# Redesigning a nanobody against ZipA, one step at a time

The target is the cell division protein ZipA from Gammaproteobacteria, possibly one domain of it.

Target sequence: MNMLGTLYFMTGKMGAGKSTFAERYAREHSVALISEDAWLAALYPDEIRNFSDFLDRHKRLLSVMQPHIQSLLQVGTSVILDFPANTVAARQGFKQLAEAVGANHQLFHLDVADELCLSRLETRRTEQPERAHFDTPEVFEQVTALFEEPTSDEALNVTVVTHTG

Starting nanobody: EVQLVESGGGLVQAGGSLRLSCAASGSLDDALIVGWYRQAPGKQRVVVASINIGGNTHYSNSVKGRFTISRDNAKNTVYLQMNSLKPEDTAVYYCWLIFPNLNYYWGQGTQVTVSS

Predicted starting complex, target first:
Amino acid sequence: MNMLGTLYFMTGKMGAGKSTFAERYAREHSVALISEDAWLAALYPDEIRNFSDFLDRHKRLLSVMQPHIQSLLQVGTSVILDFPANTVAARQGFKQLAEAVGANHQLFHLDVADELCLSRLETRRTEQPERAHFDTPEVFEQVTALFEEPTSDEALNVTVVTHTG
Amino acid sequence: EVQLVESGGGLVQAGGSLRLSCAASGSLDDALIVGWYRQAPGKQRVVVASINIGGNTHYSNSVKGRFTISRDNAKNTVYLQMNSLKPEDTAVYYCWLIFPNLNYYWGQGTQVTVSS
């Protein structure tokens, strides 16, 4: 019997705590953490100074990361992705990435109440003042308007996660 | 070298107008939200206007009715039309955007000074 890894990915509103959850889950369950932002920062220090640089480096990184993820799954290593899957298309893409090698997937839906998300953004404003102007209710509302809630029609394996505090 | 370049700032008398421009070094088609924030000396940074990918706009109460945000996707440019300027509008104005990975990108700013 082949023991394949599971691909974990996350959906959740701005301020839901996705990165913190992924880091903790990876540590506690011996799952490989893959963070695009961390890899871009390590591979391209001081190179991503604008949106165009990001788009180019993002594309290069994905061309290596996607086959690598599949290789890990095939040898029985589970992987959690530290970046959002907040649209149906994004979640289907990650599901298909696992299915292409016969591996299972699991979506963590960080279904955190708006009030808690906003509270966490307010705390982040005080801790990271250089970015505080983005962590506002106005930005949250505009980003949330574009969020696509997971539905059963997507045929995903979903674990709902809520945070109390 | 600069991902978002603001221009159009300067010195203007109270009641006057300025139009700020923000030129992006890449396509804005996928930007979830583009907008402007400002920081006056000794004050916190405040978002003053934004427009999301669906065309919905938001304005802070202090600028509502006086400022208008727009975007020209063909030119990868965002504009802020500022009318009926007040001394309280004196600040450095920064263009910013949010990409679908929820990362933020912003420019170096342009100074707006409104004299009484």
């Amino acid at each position: 019997m082949n023991m394949l890894g599971t691909l974990y990915f996350m959906t959740g509103k701005m301020g839901a705590g996705k990165s913190t959850f992924a880091e903790r889950y990876a540590r506690e369950h011996s799952v490989a953490l893959i963070s695009e932002d961390a890899w871009l920062a390590a591979l391209y220090p001081d190179e991503i100074r604008n949106f165009s640089d990001f788009l180019d480096r993002h594309k290069r990184l994905l061309s290596v990361m996607q086959p690598h993820i599949q290789s890990l799954l095939q040898v029985g290593t589970s992987v959690i992705l530290d970046f959002p899957a907040n649209t149906v298309a994004a979640r289907q893409g990650f599901k298909q990435l696992a299915e292409a090698v016969g591996a299972n997937h699991q979506l963590f839906h960080l279904d955190v109440a708006d009030e808690l998300c906003l509270s966490r953004l307010e705390t982040r404003r005080t801790e990271q003042p250089e970015r505080a102007h983005f962590d506002t209710p106005e930005v949250f509302e505009q980003v949330t308007a574009l969020f696509e809630e997971p539905t059963s029609d997507e045929a995903l394996n979903v674990t709902v996660v809520t945070h109390t505090g | 070298e600069v991902q978002l370049v603001e221009s159009g700032g300067g010195l203007v008398q109270a009641g006057g107008s300025l139009r700020l421009s923000c030129a992006a070094s890449g396509s804005l088609d996928d930007a979830l939200i583009v907008g402007w924030y400002r920081q006056a000396p000794g004050k916190q940074r405040v978002v003053v206007a934004s427009i999301n990918i669906g065309g919905n706009t938001h304005y802070s109460n202090s600028v509502k009715g006086r400022f208008t945000i727009s975007r020209d996707n063909a030119k990868n440019t965002v504009y802020l039309q500022m009318n009926s300027l007040k001394p309280e509008d004196t600040a450095v104005y920064y263009c910013w955007l949010i990409f679908p990975n929820l990362n933020y990108y912003w420019g170096q700013g342009t100074q707006v000074t409104v004299s009484s």

Every structure and binding outcome here was computed, the outcomes from predicted interface scores, and nothing has been measured. Residues are numbered sequentially along each chain as shown.

## The tip of CDR3

The first step places three mutations in CDR3, the binder's third loop: glutamate in place of Pro100, glutamate in place of Leu102 and arginine in place of Asn103. In the starting design, Pro100 only grazes the target's Pro84, Leu102 packs against that same proline, and Asn103 hydrogen-bonds with the target's Asp37.

The predicted effect is positive, and this design becomes the parent sequence. Glu102 now forms salt bridges with the target's Arg124 and Arg131 and rests against Met14. Arg103 pairs with Asp37 and also packs on Phe54, while Glu100 has no steady partner. The likely gain is charge matching, with an acid facing two arginines and a base facing an aspartate.

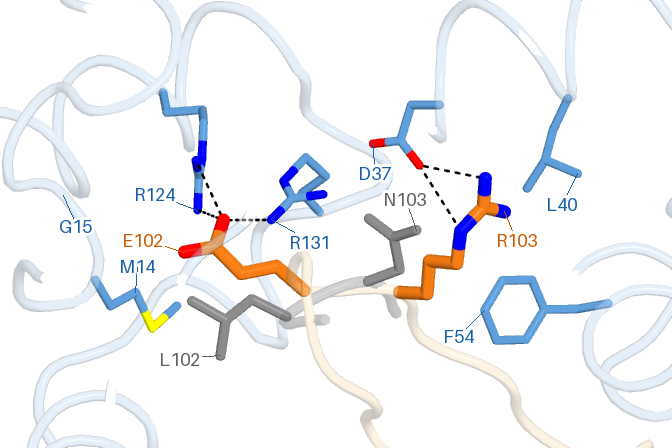
Glutamate in place of Leu102 and arginine in place of Asn103 (new side chains orange, old ones gray), near the target's Asp37, Phe54, Arg124 and Arg131 (blue). These views use one predicted model apiece and draw its polar contacts as dashes; the text follows the consensus of the predictions, so the two can differ.

## CDR2 and the CDR3 tyrosines

The next step turns to the first two loops, with methionine in place of Gly26, leucine in place of Asn52 and tyrosine in place of Ile53. Gly26, in CDR1, makes only marginal contact with the target's Phe51 and Leu55. Asn52 and Ile53, in CDR2, both pack on Leu146.

Predicted binding is reduced, so the parent sequence stays. The model no longer settles on one way of docking this variant, which leaves no new contacts to read. Nothing here shows which of the three mutations is responsible.

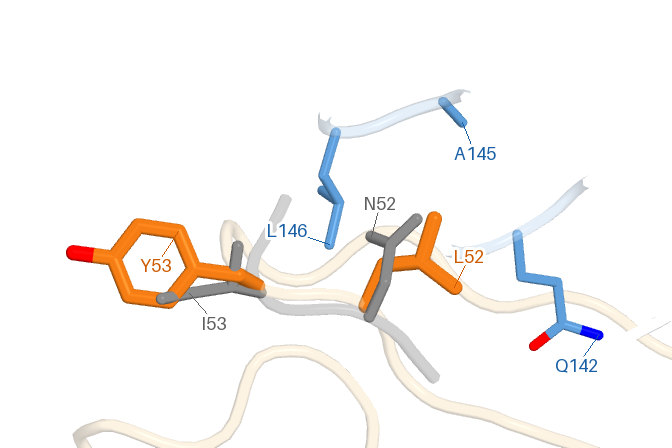
Leucine in place of Asn52 and tyrosine in place of Ile53, near the target's Gln142, Ala145 and Leu146.

Four mutations follow: asparagine in place of Ser50, aspartate in place of Ile51, histidine in place of Tyr104 and asparagine in place of Tyr105. Ser50 hydrogen-bonds with the target's Gln142, and Ile51 sits at the edge of that residue. Tyr104 packs on Phe134 and Arg131 and hydrogen-bonds with the arginine, while Tyr105 lies against Asn50, Phe51 and Phe54.

The calculation strongly disfavors this set, and the parent sequence is kept. Again no reliable docked arrangement emerges. One plausible contributor is Asn105, a small polar side chain where an aromatic ring had met two phenylalanines.

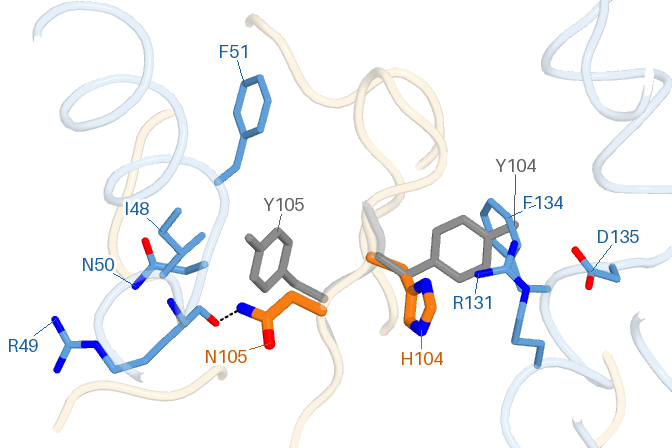
Histidine in place of Tyr104 and asparagine in place of Tyr105, near the target's Asn50, Phe51, Arg131 and Phe134.

The following step brings isoleucine in place of Leu28, aspartate in place of Asn52 and asparagine in place of Gly54. Leu28 scarcely meets the target's Phe51, Asn52 packs on Leu146, and Gly54 only skims Leu146.

This combination is predicted to boost binding, and it becomes the new parent sequence. Yet the contacts hardly account for it. Asp52 still packs on Leu146, Asn54 touches it as lightly as glycine did, and Ile28 has no steady partner. Elsewhere, the binder's Tyr37 loses its packing on Phe134, and Phe99 its packing on Phe54. The source of the gain stays open.

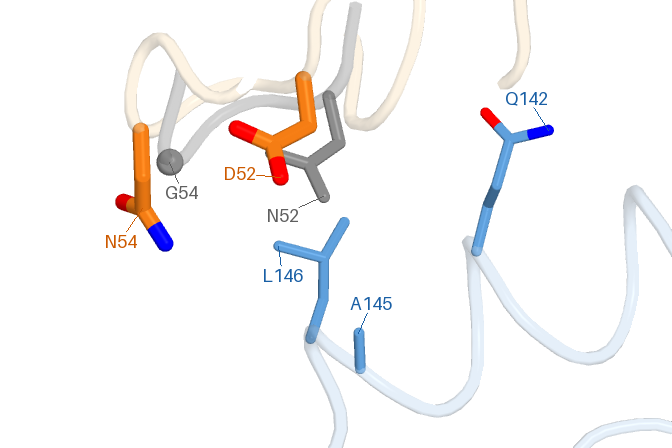
Aspartate in place of Asn52 and asparagine in place of Gly54, near the target's Gln142, Ala145 and Leu146.

## CDR1 and the charged end of CDR3

Now the charged pair is altered, with valine in place of Glu102 and lysine in place of Arg103, alongside proline in place of Ser27 and lysine in place of Leu32. In the parent, Glu102 bridges to the target's Arg124 and Arg131, though it also sits near the like-charged Asp135. Arg103 bridges to Glu36 and Asp37 and packs on Phe54. Leu32 packs on Leu146, and Ser27 makes slight contact with Phe51 and Leu55.

The modelled interaction gets much weaker, and the parent sequence is unchanged. Val102 packs on Pro84 instead, Lys103 keeps only Phe54, and Lys32 merely brushes Leu146 and Thr87. The loss of salt bridges at both CDR3 positions probably matters, although the CDR1 mutations may share in the effect.

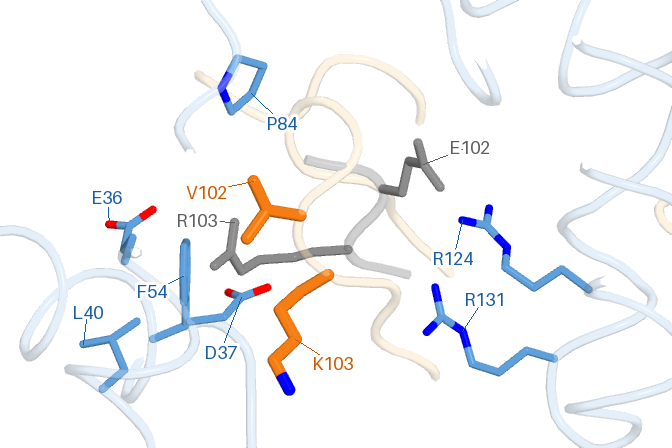
Valine in place of Glu102 and lysine in place of Arg103, near the target's Glu36, Asp37, Arg124 and Arg131.

A quieter step keeps everything hydrophobic: isoleucine in place of Leu32 and valine in place of Ile33. Leu32 packs on the target's Leu146, and Ile33 on Gln142 and Val143.

Even so, the calculation disfavors the pair, and the parent sequence carries on. Ile32 still packs on Leu146, but Val33 makes only glancing contact with its neighbors. Valine is smaller than isoleucine, so it may fill this spot less well.

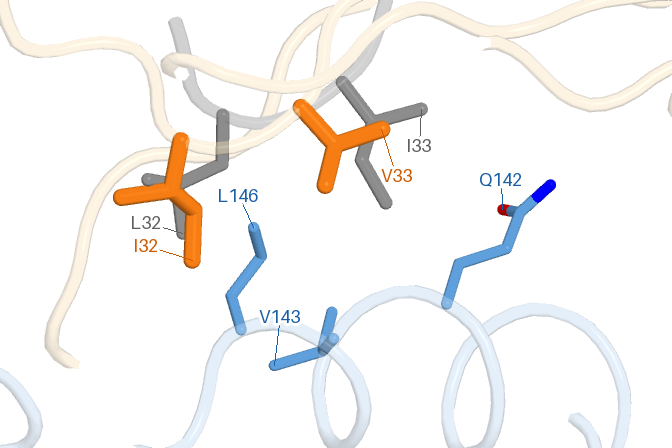
Isoleucine in place of Leu32 and valine in place of Ile33, near the target's Gln142, Val143 and Leu146.

Valine in place of Ile33 returns in the next step, this time with lysine in place of Ser50, the CDR2 residue that hydrogen-bonds with the target's Gln142.

Predicted binding is reduced once more, and the parent sequence remains. The binder also docks differently: Val33 packs on Thr87, and Lys50 forms a salt bridge with Glu148. That new charge pair evidently does not make up for the original arrangement in the prediction.

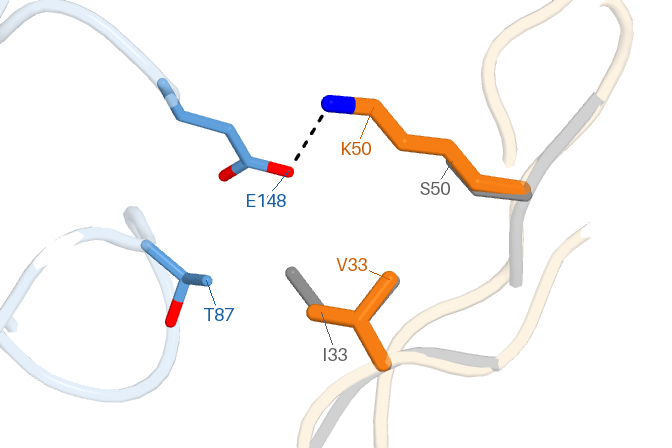
Valine in place of Ile33 and lysine in place of Ser50, near the target's Thr87 and Glu148, with the old binder laid onto the new pose.

Next come glutamine in place of Leu32 and proline in place of Asp52. Both parent residues pack on the target's Leu146.

Predicted binding is essentially unchanged, so the mutations are not carried forward. Pro52 still packs on Leu146, whereas Gln32 barely reaches it. Firm contact from position 32 therefore seems less than essential, at least in this pairing.

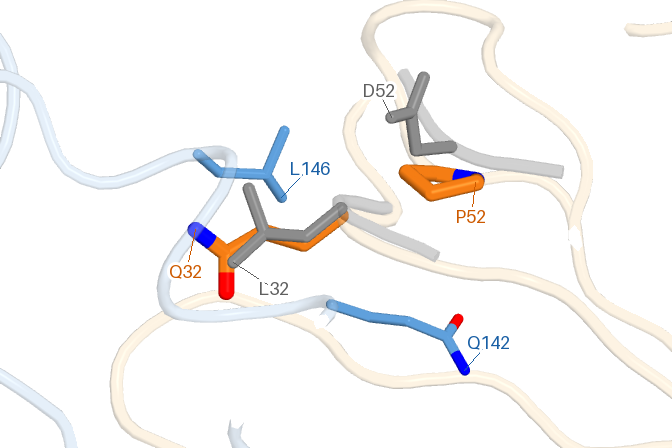
Glutamine in place of Leu32 and proline in place of Asp52, near the target's Gln142 and Leu146.

Charge dominates the following set: aspartate in place of Ile53, lysine in place of Glu100, lysine in place of Arg103 and arginine in place of Tyr105. Ile53 packs on the target's Leu146, Glu100 on Pro84, and Tyr105 on Asn50 and Phe51. Arg103 holds its salt bridges to Glu36 and Asp37 and its packing on Phe54.

The predicted effect is strongly negative, and the parent sequence stands. No trustworthy docking is modelled. Charged side chains replace hydrophobic contacts at positions 53 and 105, a likely cost, but the four changes cannot be separated.

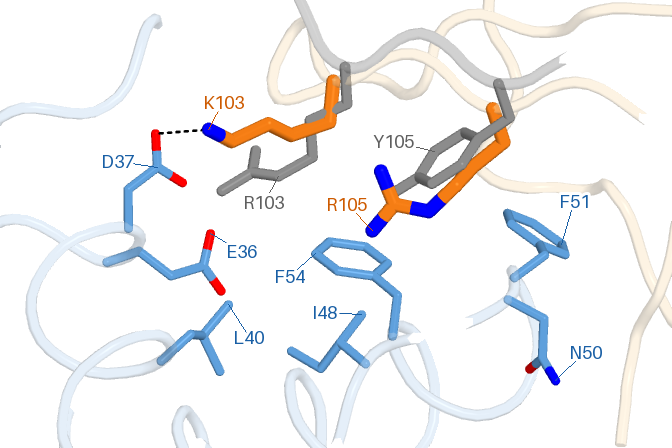
Lysine in place of Arg103 and arginine in place of Tyr105, near the target's Glu36, Asp37, Phe51 and Phe54.

Another step combines asparagine in place of Ile33, arginine in place of Asn101 and asparagine in place of Arg103. Ile33 packs on the target's Gln142 and Val143. Asn101 hydrogen-bonds with Asp37 and packs on Pro84, next to Arg103 with its two acidic partners.

This set is predicted to diminish binding severely, leaving the parent sequence in place. The model again offers no dependable interface. Asn103 has no positive charge to offer Glu36 and Asp37, which may be part of the reason.

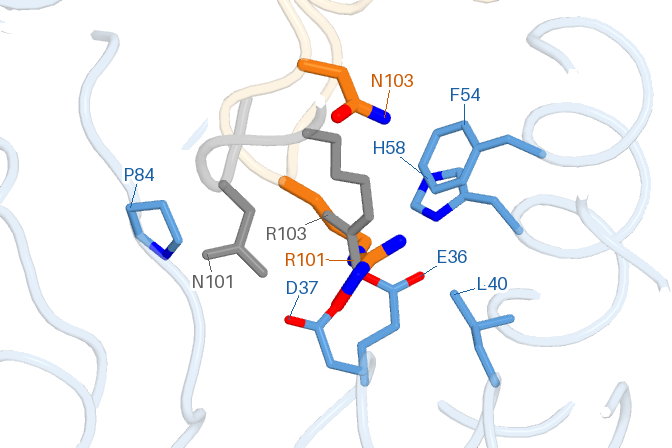
Arginine in place of Asn101 and asparagine in place of Arg103, near the target's Glu36, Asp37, Phe54 and Pro84.

## The hydrophobic and aromatic stretch of CDR3

Two leucines come next, in place of Asp52 and in place of Phe99. Asp52 packs on the target's Leu146, and Phe99 on Phe51 and Leu55.

The pair is favored by the calculation and forms the new parent sequence. Leu52 now packs on both Gln142 and Leu146, and Leu99 on Phe51 and Phe54. Nearby, Asn54 firms up against Leu146 and Tyr37 regains Phe134, while Ile33 loses Val143. An uncharged, greasy side chain should suit Leu146 better than aspartate does, though the two mutations were not tested apart.

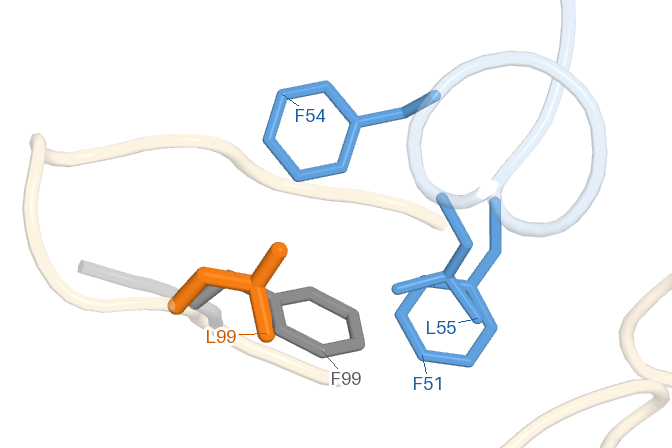
Leucine in place of Phe99, near the target's Phe51, Phe54 and Leu55.

A broader set follows: phenylalanine in place of Leu32, methionine in place of Leu99, proline in place of Tyr104 and valine in place of Tyr105. Leu32 packs on the target's Leu146. Tyr104 packs on Arg131 and Phe134 and hydrogen-bonds with Asp135 and the backbone of Phe134, while Tyr105 covers Asn50, Phe51 and Phe54.

The modelled interaction weakens greatly, and the parent sequence holds. Val105 keeps all three neighbors and Phe32 even adds Thr87, but Met99 barely meets Phe54. Pro104 still packs, yet it has no hydroxyl for hydrogen bonding, a probable part of the loss.

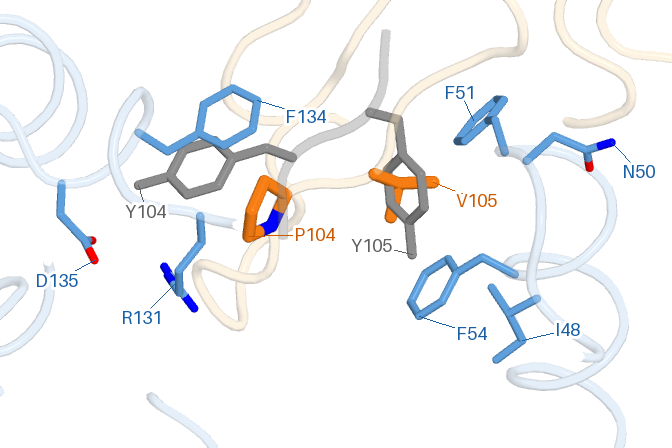
Proline in place of Tyr104 and valine in place of Tyr105, near the target's Phe51, Phe54, Phe134 and Asp135.

The next three mutations are leucine in place of Ile53, histidine in place of Arg103 and serine in place of Tyr105. The parent residues pack on the target's Leu146, bridge to Glu36 and Asp37, and cover Asn50, Phe51 and Phe54, respectively.

Predicted binding falls sharply, so the parent sequence is retained. Leu53 still packs on Leu146, but His103 only grazes Phe54 and Ser105 finds no steady partner. Serine is too small and polar to replace the tyrosine ring, and the salt bridges of Arg103 are gone as well.

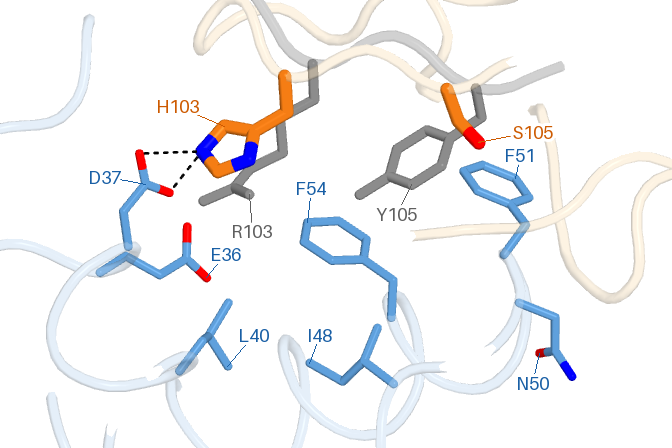
Histidine in place of Arg103 and serine in place of Tyr105, near the target's Glu36, Asp37, Phe51 and Phe54.

## The edges of CDR1 and CDR2

Four mutations now arrive together: valine in place of Gly26, lysine in place of Asn56, tyrosine in place of His58 and methionine in place of Ile98. Gly26 lightly touches the target's Phe51 and Leu55, Asn56 has no steady contact, His58 packs on Gln142, and Ile98 skims Val139.

Predicted binding is improved, and this becomes the parent sequence. Val26 packs on Phe51 and Ser52, Tyr58 on Glu141 and Gln142, and Met98 on Phe134, while Lys56 still touches nothing steadily. Larger side chains at 26 and 58 probably cover more of the target, but the credit cannot be divided.

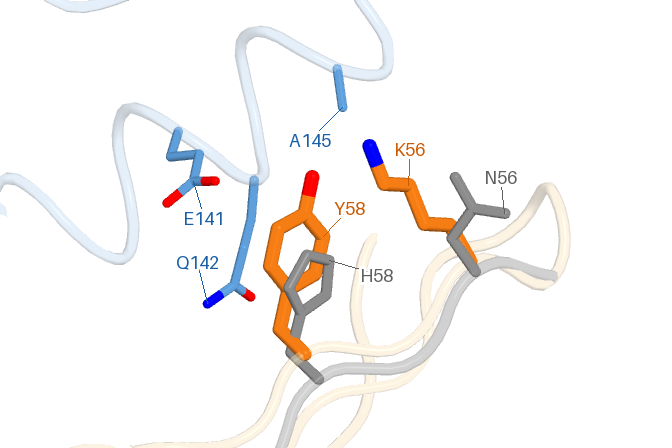
Tyrosine in place of His58 and lysine in place of Asn56, near the target's Glu141, Gln142 and Ala145.

Position 58 changes again, with serine in place of Tyr58, joined by serine in place of Asp29 and alanine in place of Glu100. Tyr58 packs on the target's Glu141 and Gln142, Asp29 has no steady contact, and Glu100 barely meets Pro84.

The calculation puts this far below the parent sequence, which is kept. Ser58 retains Gln142 but loses Glu141, as expected of a much smaller side chain. The changes at 29 and 100 barely alter their own contacts.

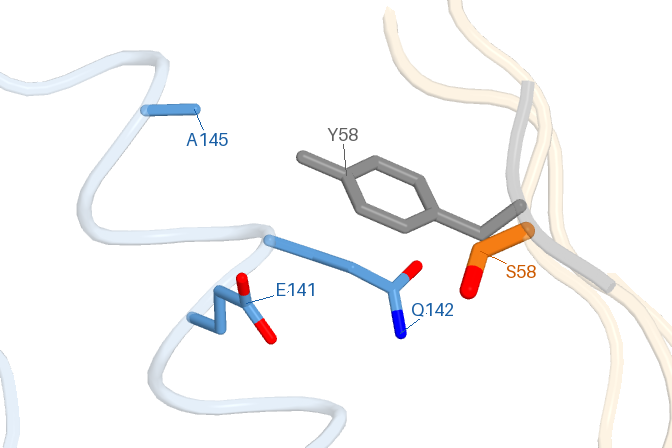
Serine in place of Tyr58, near the target's Glu141, Gln142 and Ala145.

A larger ring is tried next: tryptophan in place of Tyr58, with lysine in place of Leu97 and lysine in place of Arg103. Leu97 packs on the target's Phe51, and Arg103 bridges to Glu36 and Asp37.

The predicted effect is heavily negative, and the parent sequence persists. Trp58 packs on Glu138 and Gln142, Lys97 still lies on Phe51, and Lys103 keeps Asp37 but not Glu36 or Phe54. A charged lysine is a poor match for Phe51, and the weakened hold at 103 may add to the loss.

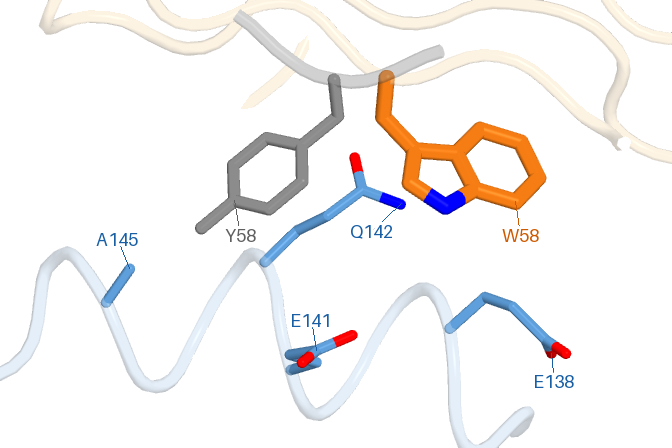
Tryptophan in place of Tyr58, near the target's Glu138, Glu141 and Gln142.

The following step pairs glycine in place of Val26 with serine in place of Tyr58 and alanine in place of Glu100. Val26 packs on the target's Phe51 and Ser52, and the other two have the contacts already described.

Binding is again predicted to be much weaker, and the parent sequence survives. Gly26 and Ser58 both fall back to marginal contact, consistent with their small size. Since serine at 58 and alanine at 100 also accompanied a large loss with Val26 intact, the glycine cannot be singled out.

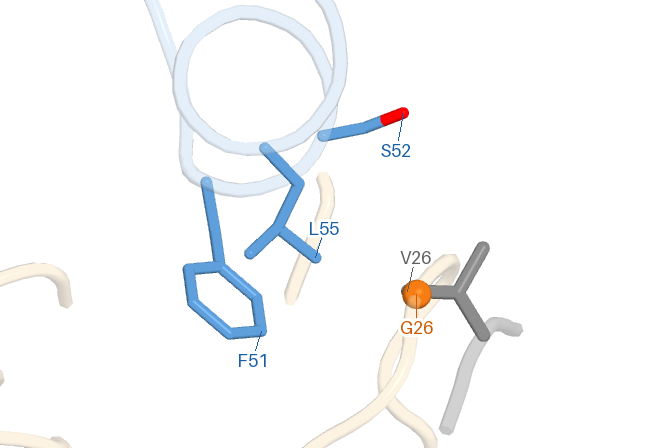
Glycine in place of Val26, near the target's Phe51, Ser52 and Leu55.

Another step sets arginine in place of Asn54 and serine in place of Glu100. Asn54 packs on the target's Leu146, and Glu100 barely touches Pro84.

The pair is strongly disfavored by the calculation, so the parent sequence is not replaced. Arg54 gains a salt bridge with Glu148 but gives up Leu146, and Ser100 has no steady contact. Farther away, Met98 loses Phe134 and Arg103 loses Glu36. The new charge pair apparently does not offset these losses.

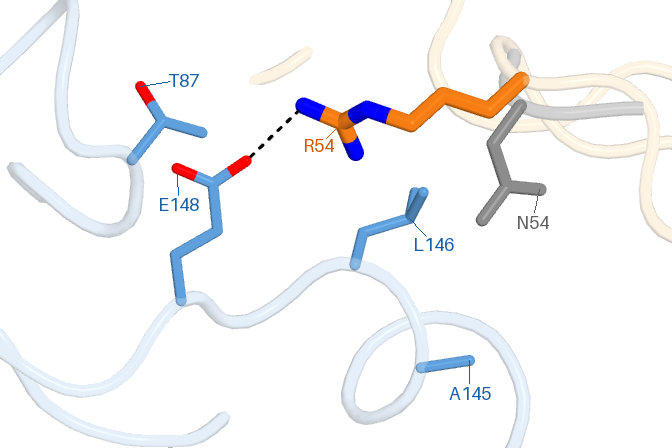
Arginine in place of Asn54, near the target's Thr87, Leu146 and Glu148.

## The complete design

The best design overall is the one that introduced Val26, Lys56, Tyr58 and Met98. Its predicted binding is far better than that of the starting nanobody, with a confidently modelled interface.

Final sequence: EVQLVESGGGLVQAGGSLRLSCAASVSIDDALIVGWYRQAPGKQRVVVASILINGKTYYSNSVKGRFTISRDNAKNTVYLQMNSLKPEDTAVYYCWLMLENERYYWGQGTQVTVSS

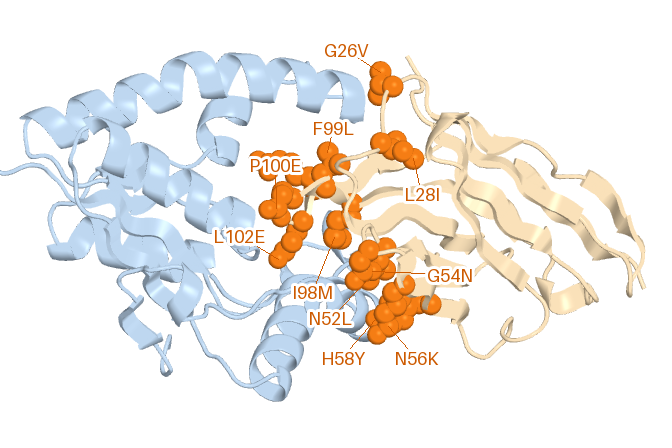
The whole final complex, with the target in pale blue, the binder in pale orange and the side chains that differ from the start as orange spheres.

## What this target wants from a binder

The predictions favor a CDR3 that combines charge with aromatic cover. Position 103 wants arginine, facing the target's Glu36 and Asp37. Lysine, histidine and asparagine there all came with large predicted losses, though always alongside other mutations. Position 102 suits glutamate, opposite Arg124 and Arg131. Tyrosines at 104 and 105 serve Phe134 and the Asn50 and Phe51 patch, and every replacement tried in either place accompanied a large loss. Leucine at 97 fits against Phe51.

In CDR1 and CDR2, the predictions favor isoleucine at 33, since even valine was disfavored both times it appeared. Serine at 50 keeps its hydrogen bond to Gln142. Around Leu146, leucine at 52, isoleucine at 53 and asparagine at 54 form the best set found, but position 52 also accepted other residues. Tyrosine at 58 and valine at 26 look useful as contact-makers, with their separate shares unproven.

What to avoid is charge placed on the hydrophobic patches, small polar residues in place of the tyrosines, and a reach for Glu148 at the expense of existing contacts. Position 100 remains a puzzle: glutamate belongs to the best design, yet its contacts are too slight to explain why.